User: A phenylalanine surrounded by the binder's aromatic rings marks this site on NrdR, a transcriptional repressor from Nitrosomonas europaea.

The target is: MRCPFCGAEDTSVVDSRISEEGARIRRRRRCVECEKRFTTYETVELRFPQVIKQDGNRVEFNREKLYTSFARALHKRPVPTGQVDAAIERILQKLLGSGVQEISSRTIGEWVMQELYSLDKVAYIRFASVYRSFEDVGDFQEVIREVQSSPQNGDGPSS

The starting minibinder is: MTVREVSRELWAVLTDLLSDLEGEAYRRFFERNADRIRRLWRALRAHGGQAAFLDVAFGEDEEEDRRRAQQ

In silico complex, binder last:
């Protein structure tokens, strides 16, 4: 680590401590040339993976598009915004924690499907009908029958 | 129709129709509209199906892509 006061290349660590509940490593350093002391911090850098499009091109992950997908699926549905925000946050954490540089949009779609199933069965049906590329109305009616026979908490409550 | 137009039309059909239906009226309404929905699914498949939908849903905004390419 270069000394910020005199530019010497050689500085030594004289103390190290974990701070901010383990989120940072704080280090006291001393310059071997000018003997001045300074503090440095080390932290984790996390970046979202890029999204692989069908043509093979990569684009940056856009969290606003994720929000828009939920908003479209949940349009006119009585789901509290806090629950939607929590679902989005869970997906963002999966992206950041994956450690990959690239991810398919299909993987993101699967995570959206899982969250919508828990949030609202109608929103799930809406997204599934487009996501699964149904070939026939029979496929669509089968998904509707499935979710109607499996009661969901909060699906269109009268209150 | 472009993939964006197909996606928009499909969302419009699904959101307006499903939000107002309950019980057996829901099922009857879908039976009545099956041909329209099936045509939209076929159009989506012609663009690449699930992958084309996901490019629209989770890819970058086309307007934003154009803006970034000009920088």
């Amino acid at each position: 680590m270069r000394c910020p006061f005199c530019g010497a290349e050689d500085t030594s660590v004289v103390d190290s401590r974990i701070s901010e509940e383990g989120a940072r490593i704080r280090r006291r350093r001393r310059c071997v040339e000018c003997e001045k002391r300074f503090t440095t911090y080390e932290t984790v850098e996390l970046r979202f993976p890029q999204v692989i499009k069908q043509d093979g091109n990569r684009v940056e992950f856009n969290r606003e598009k994720l929000y828009t997908s939920f908003a479209r699926a949940l349009h006119k549905r009585p789901v509290p915004t806090g629950q939607v925000d929590a679902a989005i946050e869970r997906i963002l954490q999966k992206l950041l924690g994956s450690g990959v540089q690239e991810i398919s949009s299909r993987t993101i779609g699967e995570w959206v499907m899982q969250e919508l199933y828990s949030l609202d069965k109608v929103a799930y049906i809406r997204f599934a009908s487009v996501y699964r590329s149904f070939e026939d109305v029979g496929d669509f009616q089968e998904v509707i029958r499935e979710v109607q026979s499996s009661p969901q908490n909060g699906d269109g409550p009268s209150s | 129709m472009t993939v964006r137009e197909v996606s928009r039309e499909l969302w419009a059909v699904l959101t307006d129709l499903l939000s107002d239906l309950e019980g057996e009226a829901y099922r009857r309404f879908f039976e009545r509209n099956a041909d329209r929905i099936r045509r939209l699914w076929r159009a989506l498949r012609a663009h690449g199906g699930q992958a084309a939908f996901l490019d629209v849903a989770f890819g970058e905004d086309e307007e934003e892509d154009r803006r970034r390419a000009q920088q």

How do they fit together?

Advisor: That residue is target F127, met by binder W11 from helix 1 and by F53 and F58 from helix 3. Binder helix 2 covers target V137, F140 and I144. All structures and outcomes here are computed predictions, with no measurement behind them. Each variant is compared with the baseline, the best design so far.

User: What does the binder replacement L14I do?

Advisor: L14, in helix 1, rests against target R126 and F140. The variant underperforms in silico. It has no reliable modelled placement, but isoleucine branches nearer the backbone and may fit this space less well.

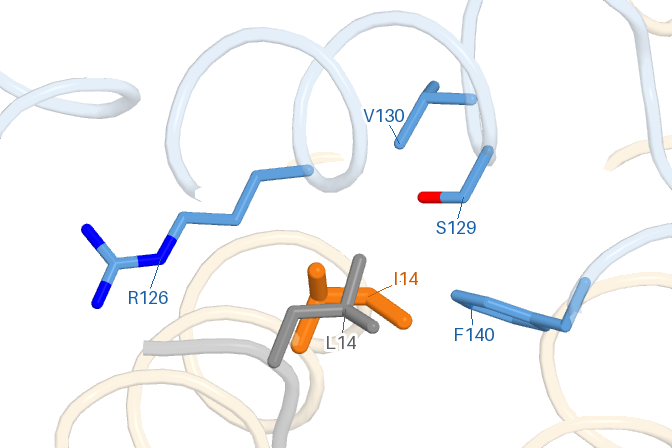
L14I near target R126 and F140, with the old side chain gray, the new one orange and target residues blue. Each close-up shows one of several predicted models, with close polar atoms joined by dashes; the description keeps to bonds found in a majority of the models.

User: What about R45K, L54F and F58Y together?

Advisor: R45, in helix 2, touches target E135. In helix 3, L54 meets target S105, R106 and Y131, while F58 sits among target L66, S69, I108, V112 and F127. The modelled interaction gets weaker, and the new contacts are uncertain. Extra bulk at 54 or a hydroxyl in a mostly nonpolar pocket could be responsible, though no replacement is isolated.

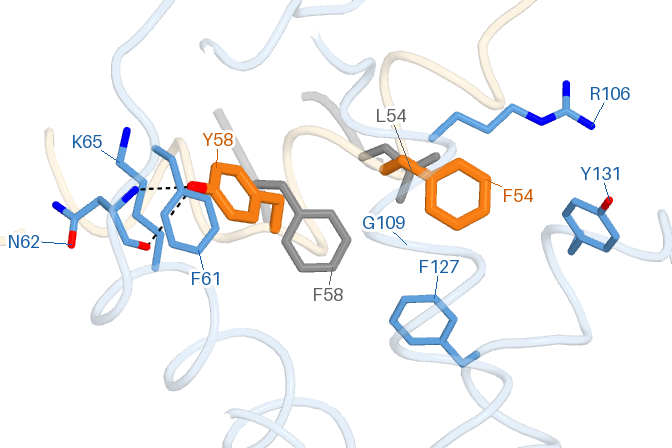
F58Y and L54F with target K65, R106, F127 and Y131.

User: And A51K?

Advisor: A51, in helix 3, lies against target Q54. Lysine is expected to hurt. No dependable arrangement emerges, so crowding of that target loop by the longer chain is only a guess.

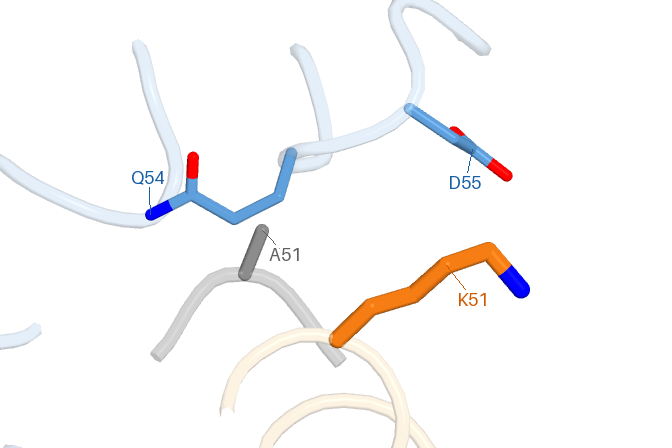
A51K beside target Q54 and D55.

User: How do T15G, Y26F and D55L fare?

Advisor: T15 in helix 1 touches target H75, and Y26 in helix 2 touches target I144. D55 in helix 3 contacts target K53 and hydrogen-bonds to the backbone of target Q54. This variant underperforms badly in silico, with no trustworthy pose. Leucine cannot make aspartate's side-chain hydrogen bond, and glycine may loosen the helix, but the blame cannot be divided.

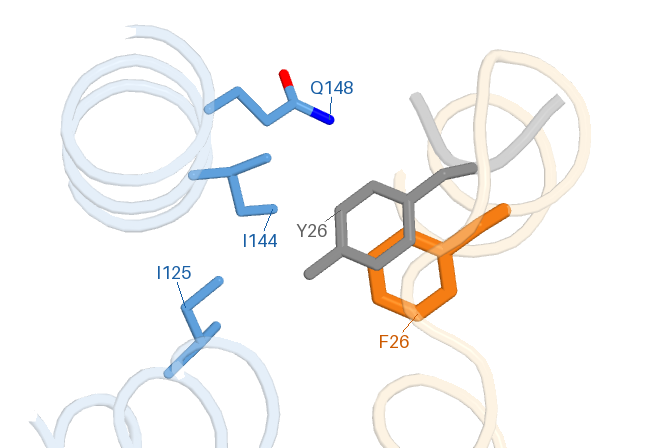
Y26F, overlaid on the baseline pose, near target I125, I144 and Q148.

User: What happens with D61M?

Advisor: D61, in the loop after helix 3, has no lasting contact with the target. The modelled interaction weakens. The binder's placement becomes uncertain, and the contacts do not explain why.

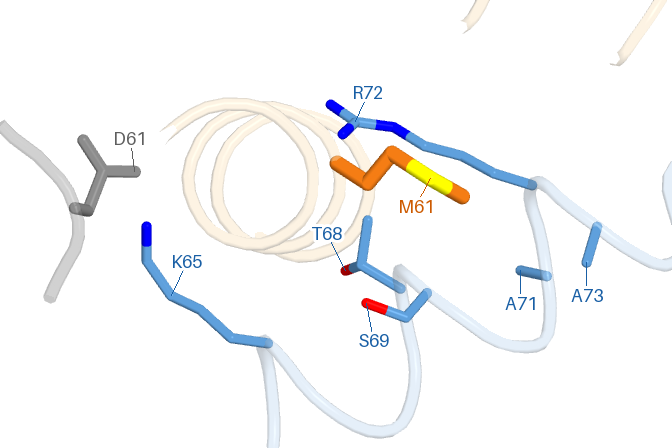
D61M, overlaid on the baseline pose, with target K65, S69 and R72.

User: And L54S alone?

Advisor: L54 lies among target S105, R106 and Y131. Serine is expected to hurt greatly. The geometry is unresolved, but a small polar side chain probably gives up leucine's packing against the tyrosine ring and the arginine's carbon chain.

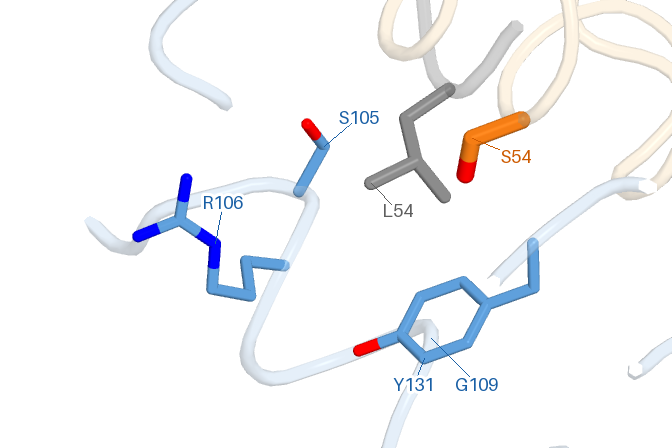
L54S, overlaid on the baseline pose, with target S105, R106 and Y131.

User: What does A52E do?

Advisor: A52, in helix 3, only grazes target Q54. The modelled interaction gets much weaker, without a clear pose. A longer, charged side chain may be hard to accommodate, though so faint a contact explains little.

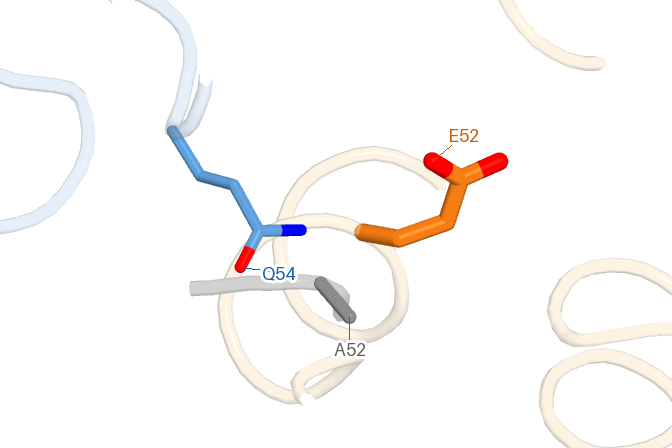
A52E, overlaid on the baseline pose, beside target Q54.

User: How about A51T?

Advisor: This again replaces the alanine against target Q54. Threonine underperforms by a wide margin in silico, and its contacts cannot be assigned. Since lysine also does poorly, the position may have room only for something small, and threonine is also less suited to a helix.

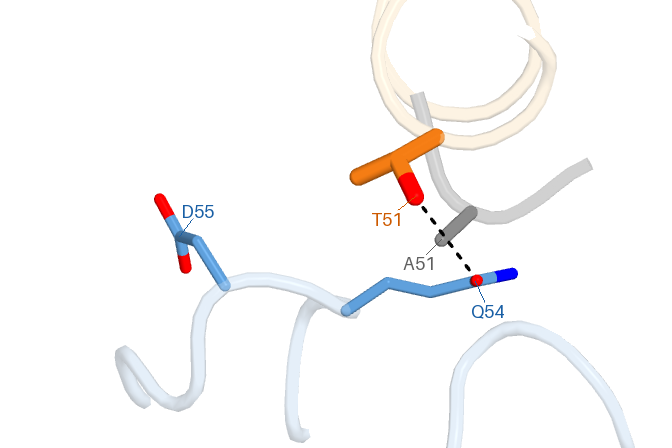
A51T beside target Q54 and D55.

User: What about G23I, F53Y and L54Y?

Advisor: Loop residue G23 brushes target Q148. F53 lies on target F127, V130 and Y131, and L54 on target S105, R106 and Y131. The combination is expected to hurt severely, and it yields no convincing complex. New hydroxyls and bulk may disrupt the packing of helix 3, although losing the flexible glycine could also matter.

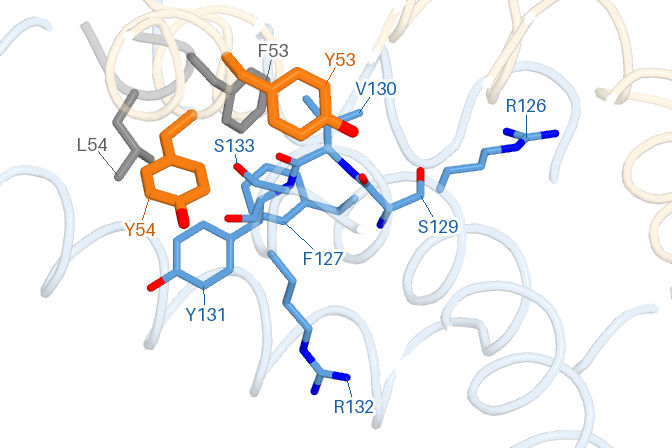
L54Y and F53Y, overlaid on the baseline pose, with target F127, V130 and Y131.

User: And F30M, I37L and D65R?

Advisor: F30, in helix 2, contacts target F140 and I144. Neither I37 in that helix nor D65 in helix 4 touches the target consistently. The modelled interaction gets much stronger, and this variant becomes the baseline.

M30 lies against target V137 and F140, L37 grazes target F140, and R65 brushes target R58 and V59. Binder W41 adds contact with target S129, and backbone hydrogen bonds join binder F58 to target N62 and binder E60 to target E60. Binder Q50 loses its backbone bond to target S133. Flexible methionine and helix-friendly leucine may fit the nonpolar patch better, but the credit belongs to the set.

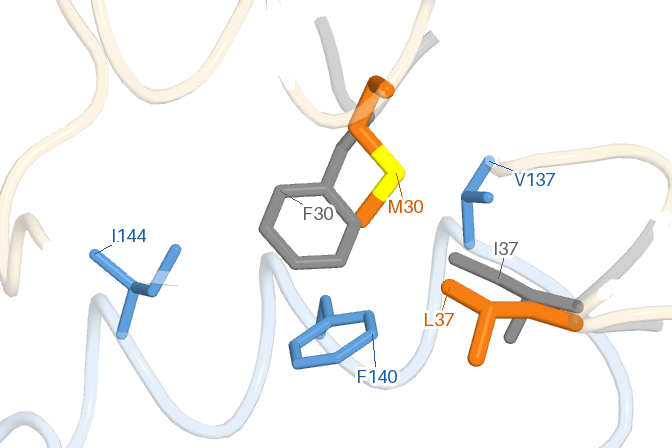
F30M and I37L with target V137, F140 and I144.

User: What does S19V do on that baseline?

Advisor: S19, in the loop after helix 1, lightly touches target R77 and V122. The prediction is essentially unchanged, so serine stays. Valine skims the same residues, and binder A34 gains contact with target V137. The position seems too peripheral for added nonpolar surface to count.

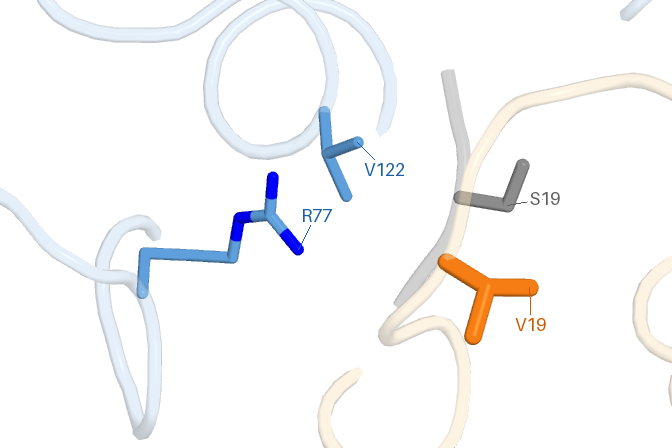
S19V near target R77 and V122.

User: And its neighbor, L18P?

Advisor: L18, in the same loop, makes glancing contact with target R77, V122 and R126. Proline outperforms it in silico and is carried forward. P18 only brushes target V122, but binder L17 now packs against target I125 while losing its backbone bond to target R126. Binder S19 hydrogen-bonds to target R77, and binder E60 packs with target E60. Proline restricts the backbone, which may hold the loop in a shape that suits its neighbors.

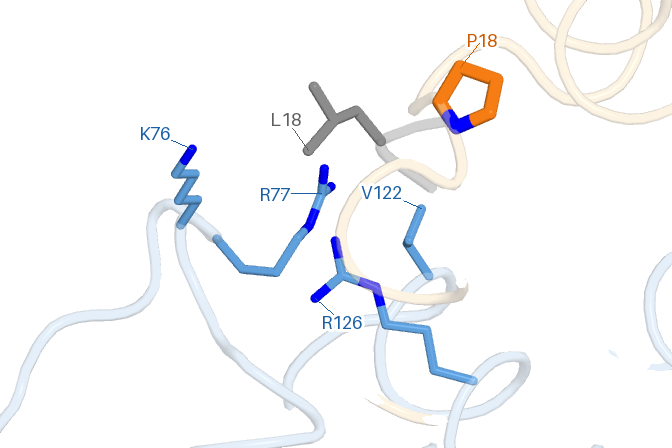
L18P with target K76, R77, V122 and R126.

User: How does V56G fare?

Advisor: V56, in helix 3, hydrogen-bonds through its backbone to target K65. Glycine is expected to hurt. That bond survives and binder T15 gains contact with target K76, so the contacts offer no explanation. Glycine may simply make the helix less stable.

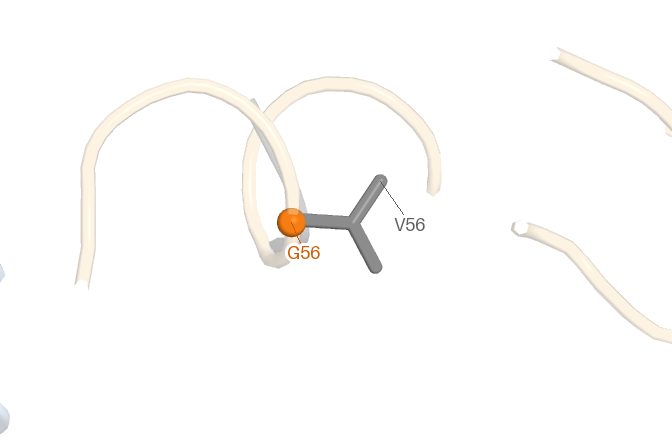
V56G, with no target residue near enough to be drawn.

User: What about Q50F?

Advisor: Q50, in helix 3, rests on target Y131 and hydrogen-bonds to its backbone. The modelled interaction becomes far weaker. F50 touches target R106 and Y131 but cannot form that bond. Binder L10, F53 and L54 lose contact with target V130, Y131 and R106 respectively, and binder R4 comes near the similarly charged target K65. The ring probably both removes a polar anchor and displaces nearby packing.

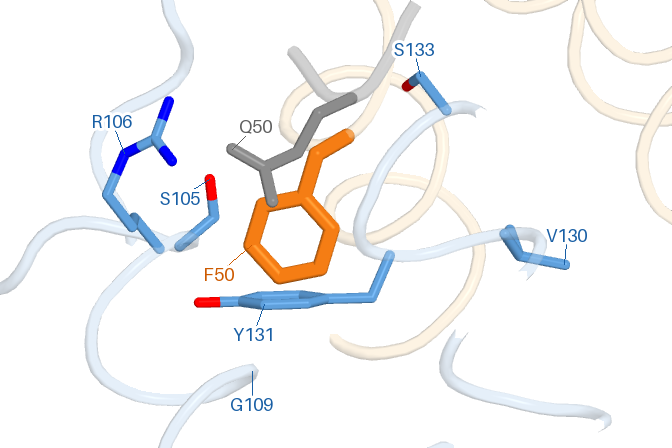
Q50F with target R106, Y131 and S133.

User: And M30V, W41Y and L44T together?

Advisor: All lie in helix 2. M30 touches target V137 and F140, and L44 grazes target V130 and S133. W41 spreads over target S129, F134, D136, V137 and F140, hydrogen-bonding to the S129 backbone. The variant underperforms in silico.

Y41 keeps the bond and meets target F134, E135 and D136, V30 retains only target V137, and T44 has no steady partner. Among other shifts, binder F53 loses target F127 while W11 gains target Y131. The smaller side chains plausibly leave target F140 less covered, though their effects cannot be separated.

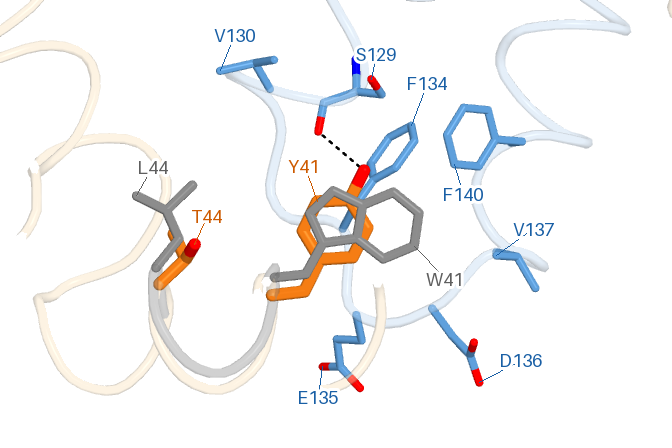
W41Y and L44T with target S129, F134, V137 and F140.

User: What does T15Y do?

Advisor: T15 touches target H75, and its backbone bonds to target R126. The variant performs about level with the baseline in silico and is not kept. Tyrosine preserves both contacts and reaches target R72. Binder W41 gains target E135 and Q50 bonds to target R106, while packing between the two chains' E60 residues is lost. There seems to be room for a ring, but little net reward.

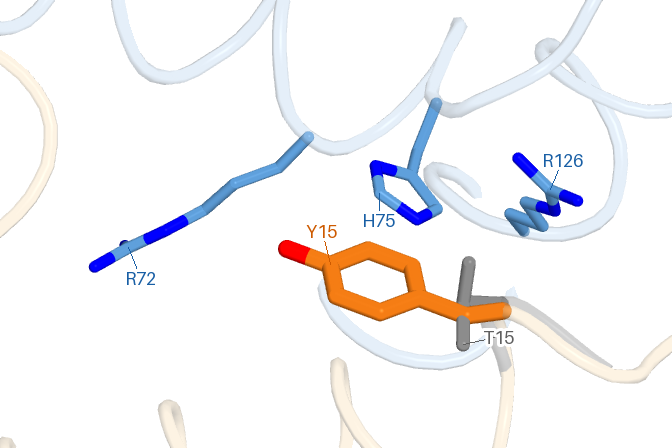
T15Y with target R72, H75 and R126.

User: How about F53V?

Advisor: F53 covers target F127, V130 and Y131. With valine, the modelled interaction gets weaker. V53 reaches only target Y131, which binder A57 now also touches. Valine is probably too short to span this nonpolar surface.

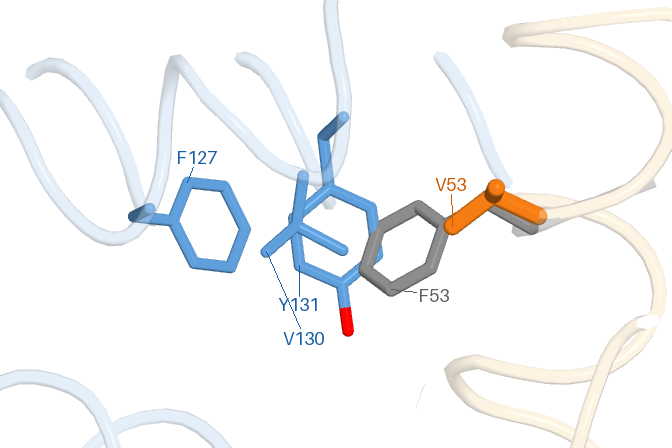
F53V with target F127, V130 and Y131.

User: And S7L?

Advisor: S7, in helix 1, just reaches target R72. Leucine is expected to help, and it joins the baseline. L7 lightly contacts target V130, binder W41 gains target E135, and Q50 hydrogen-bonds to target R106 and, through its backbone, target S133. Binder L10 loses target V130, and the bonds from binder D55 and F58 to target Q54 and N62 disappear. Leucine may steady the helix and suit the nonpolar surroundings, but these mixed changes leave the cause uncertain.

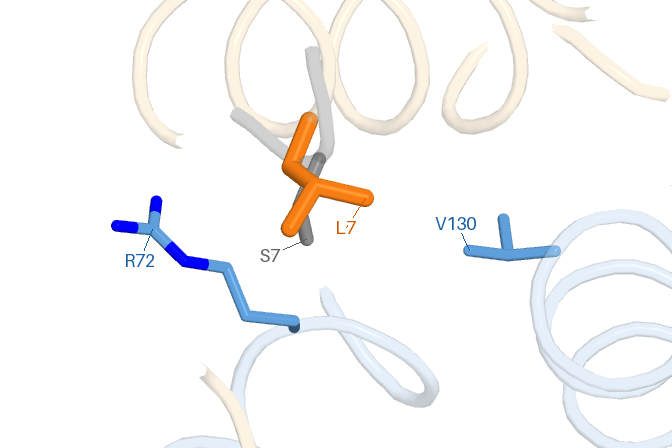
S7L with target R72 and V130.

User: Which design comes out best overall?

Advisor: The one carrying S7L, L18P, F30M, I37L and D65R, which far outperforms the start in silico and has a confidently predicted interface.

Its sequence is: MTVREVLRELWAVLTDLPSDLEGEAYRRFMERNADRLRRLWRALRAHGGQAAFLDVAFGEDEEERRRRAQQ

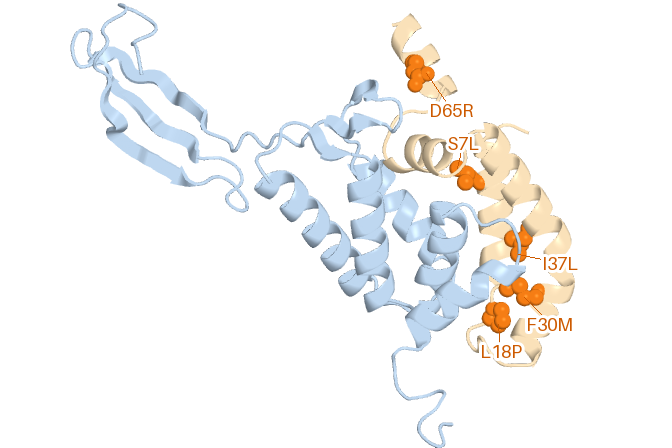
The whole final complex, with the target pale blue, the binder pale orange and side chains that differ from the start as orange spheres.

User: What does this target want from a binder?

Advisor: The predictions favor broad nonpolar coverage around target F127, V130 and Y131, supplied by aromatic binder residues at 11, 53 and 58 and leucine at 54. Around target F140, they favor binder leucine at 14 and, on evidence from combined replacements, methionine at 30, leucine at 37 and tryptophan at 41. W11 is never varied, so its role rests on contacts alone, and F58 changes only alongside other residues.

Around that core, the predictions favor a hydrogen-bonding glutamine at binder position 50, small alanines at 51 and 52 beside target Q54, proline in the loop at 18 and leucine at 7. They argue against shrinking 53 or 54, enlarging 51 or 52, placing isoleucine at 14 or methionine at 61, trading Q50 for a nonpolar ring, and putting glycine into the helix at 56.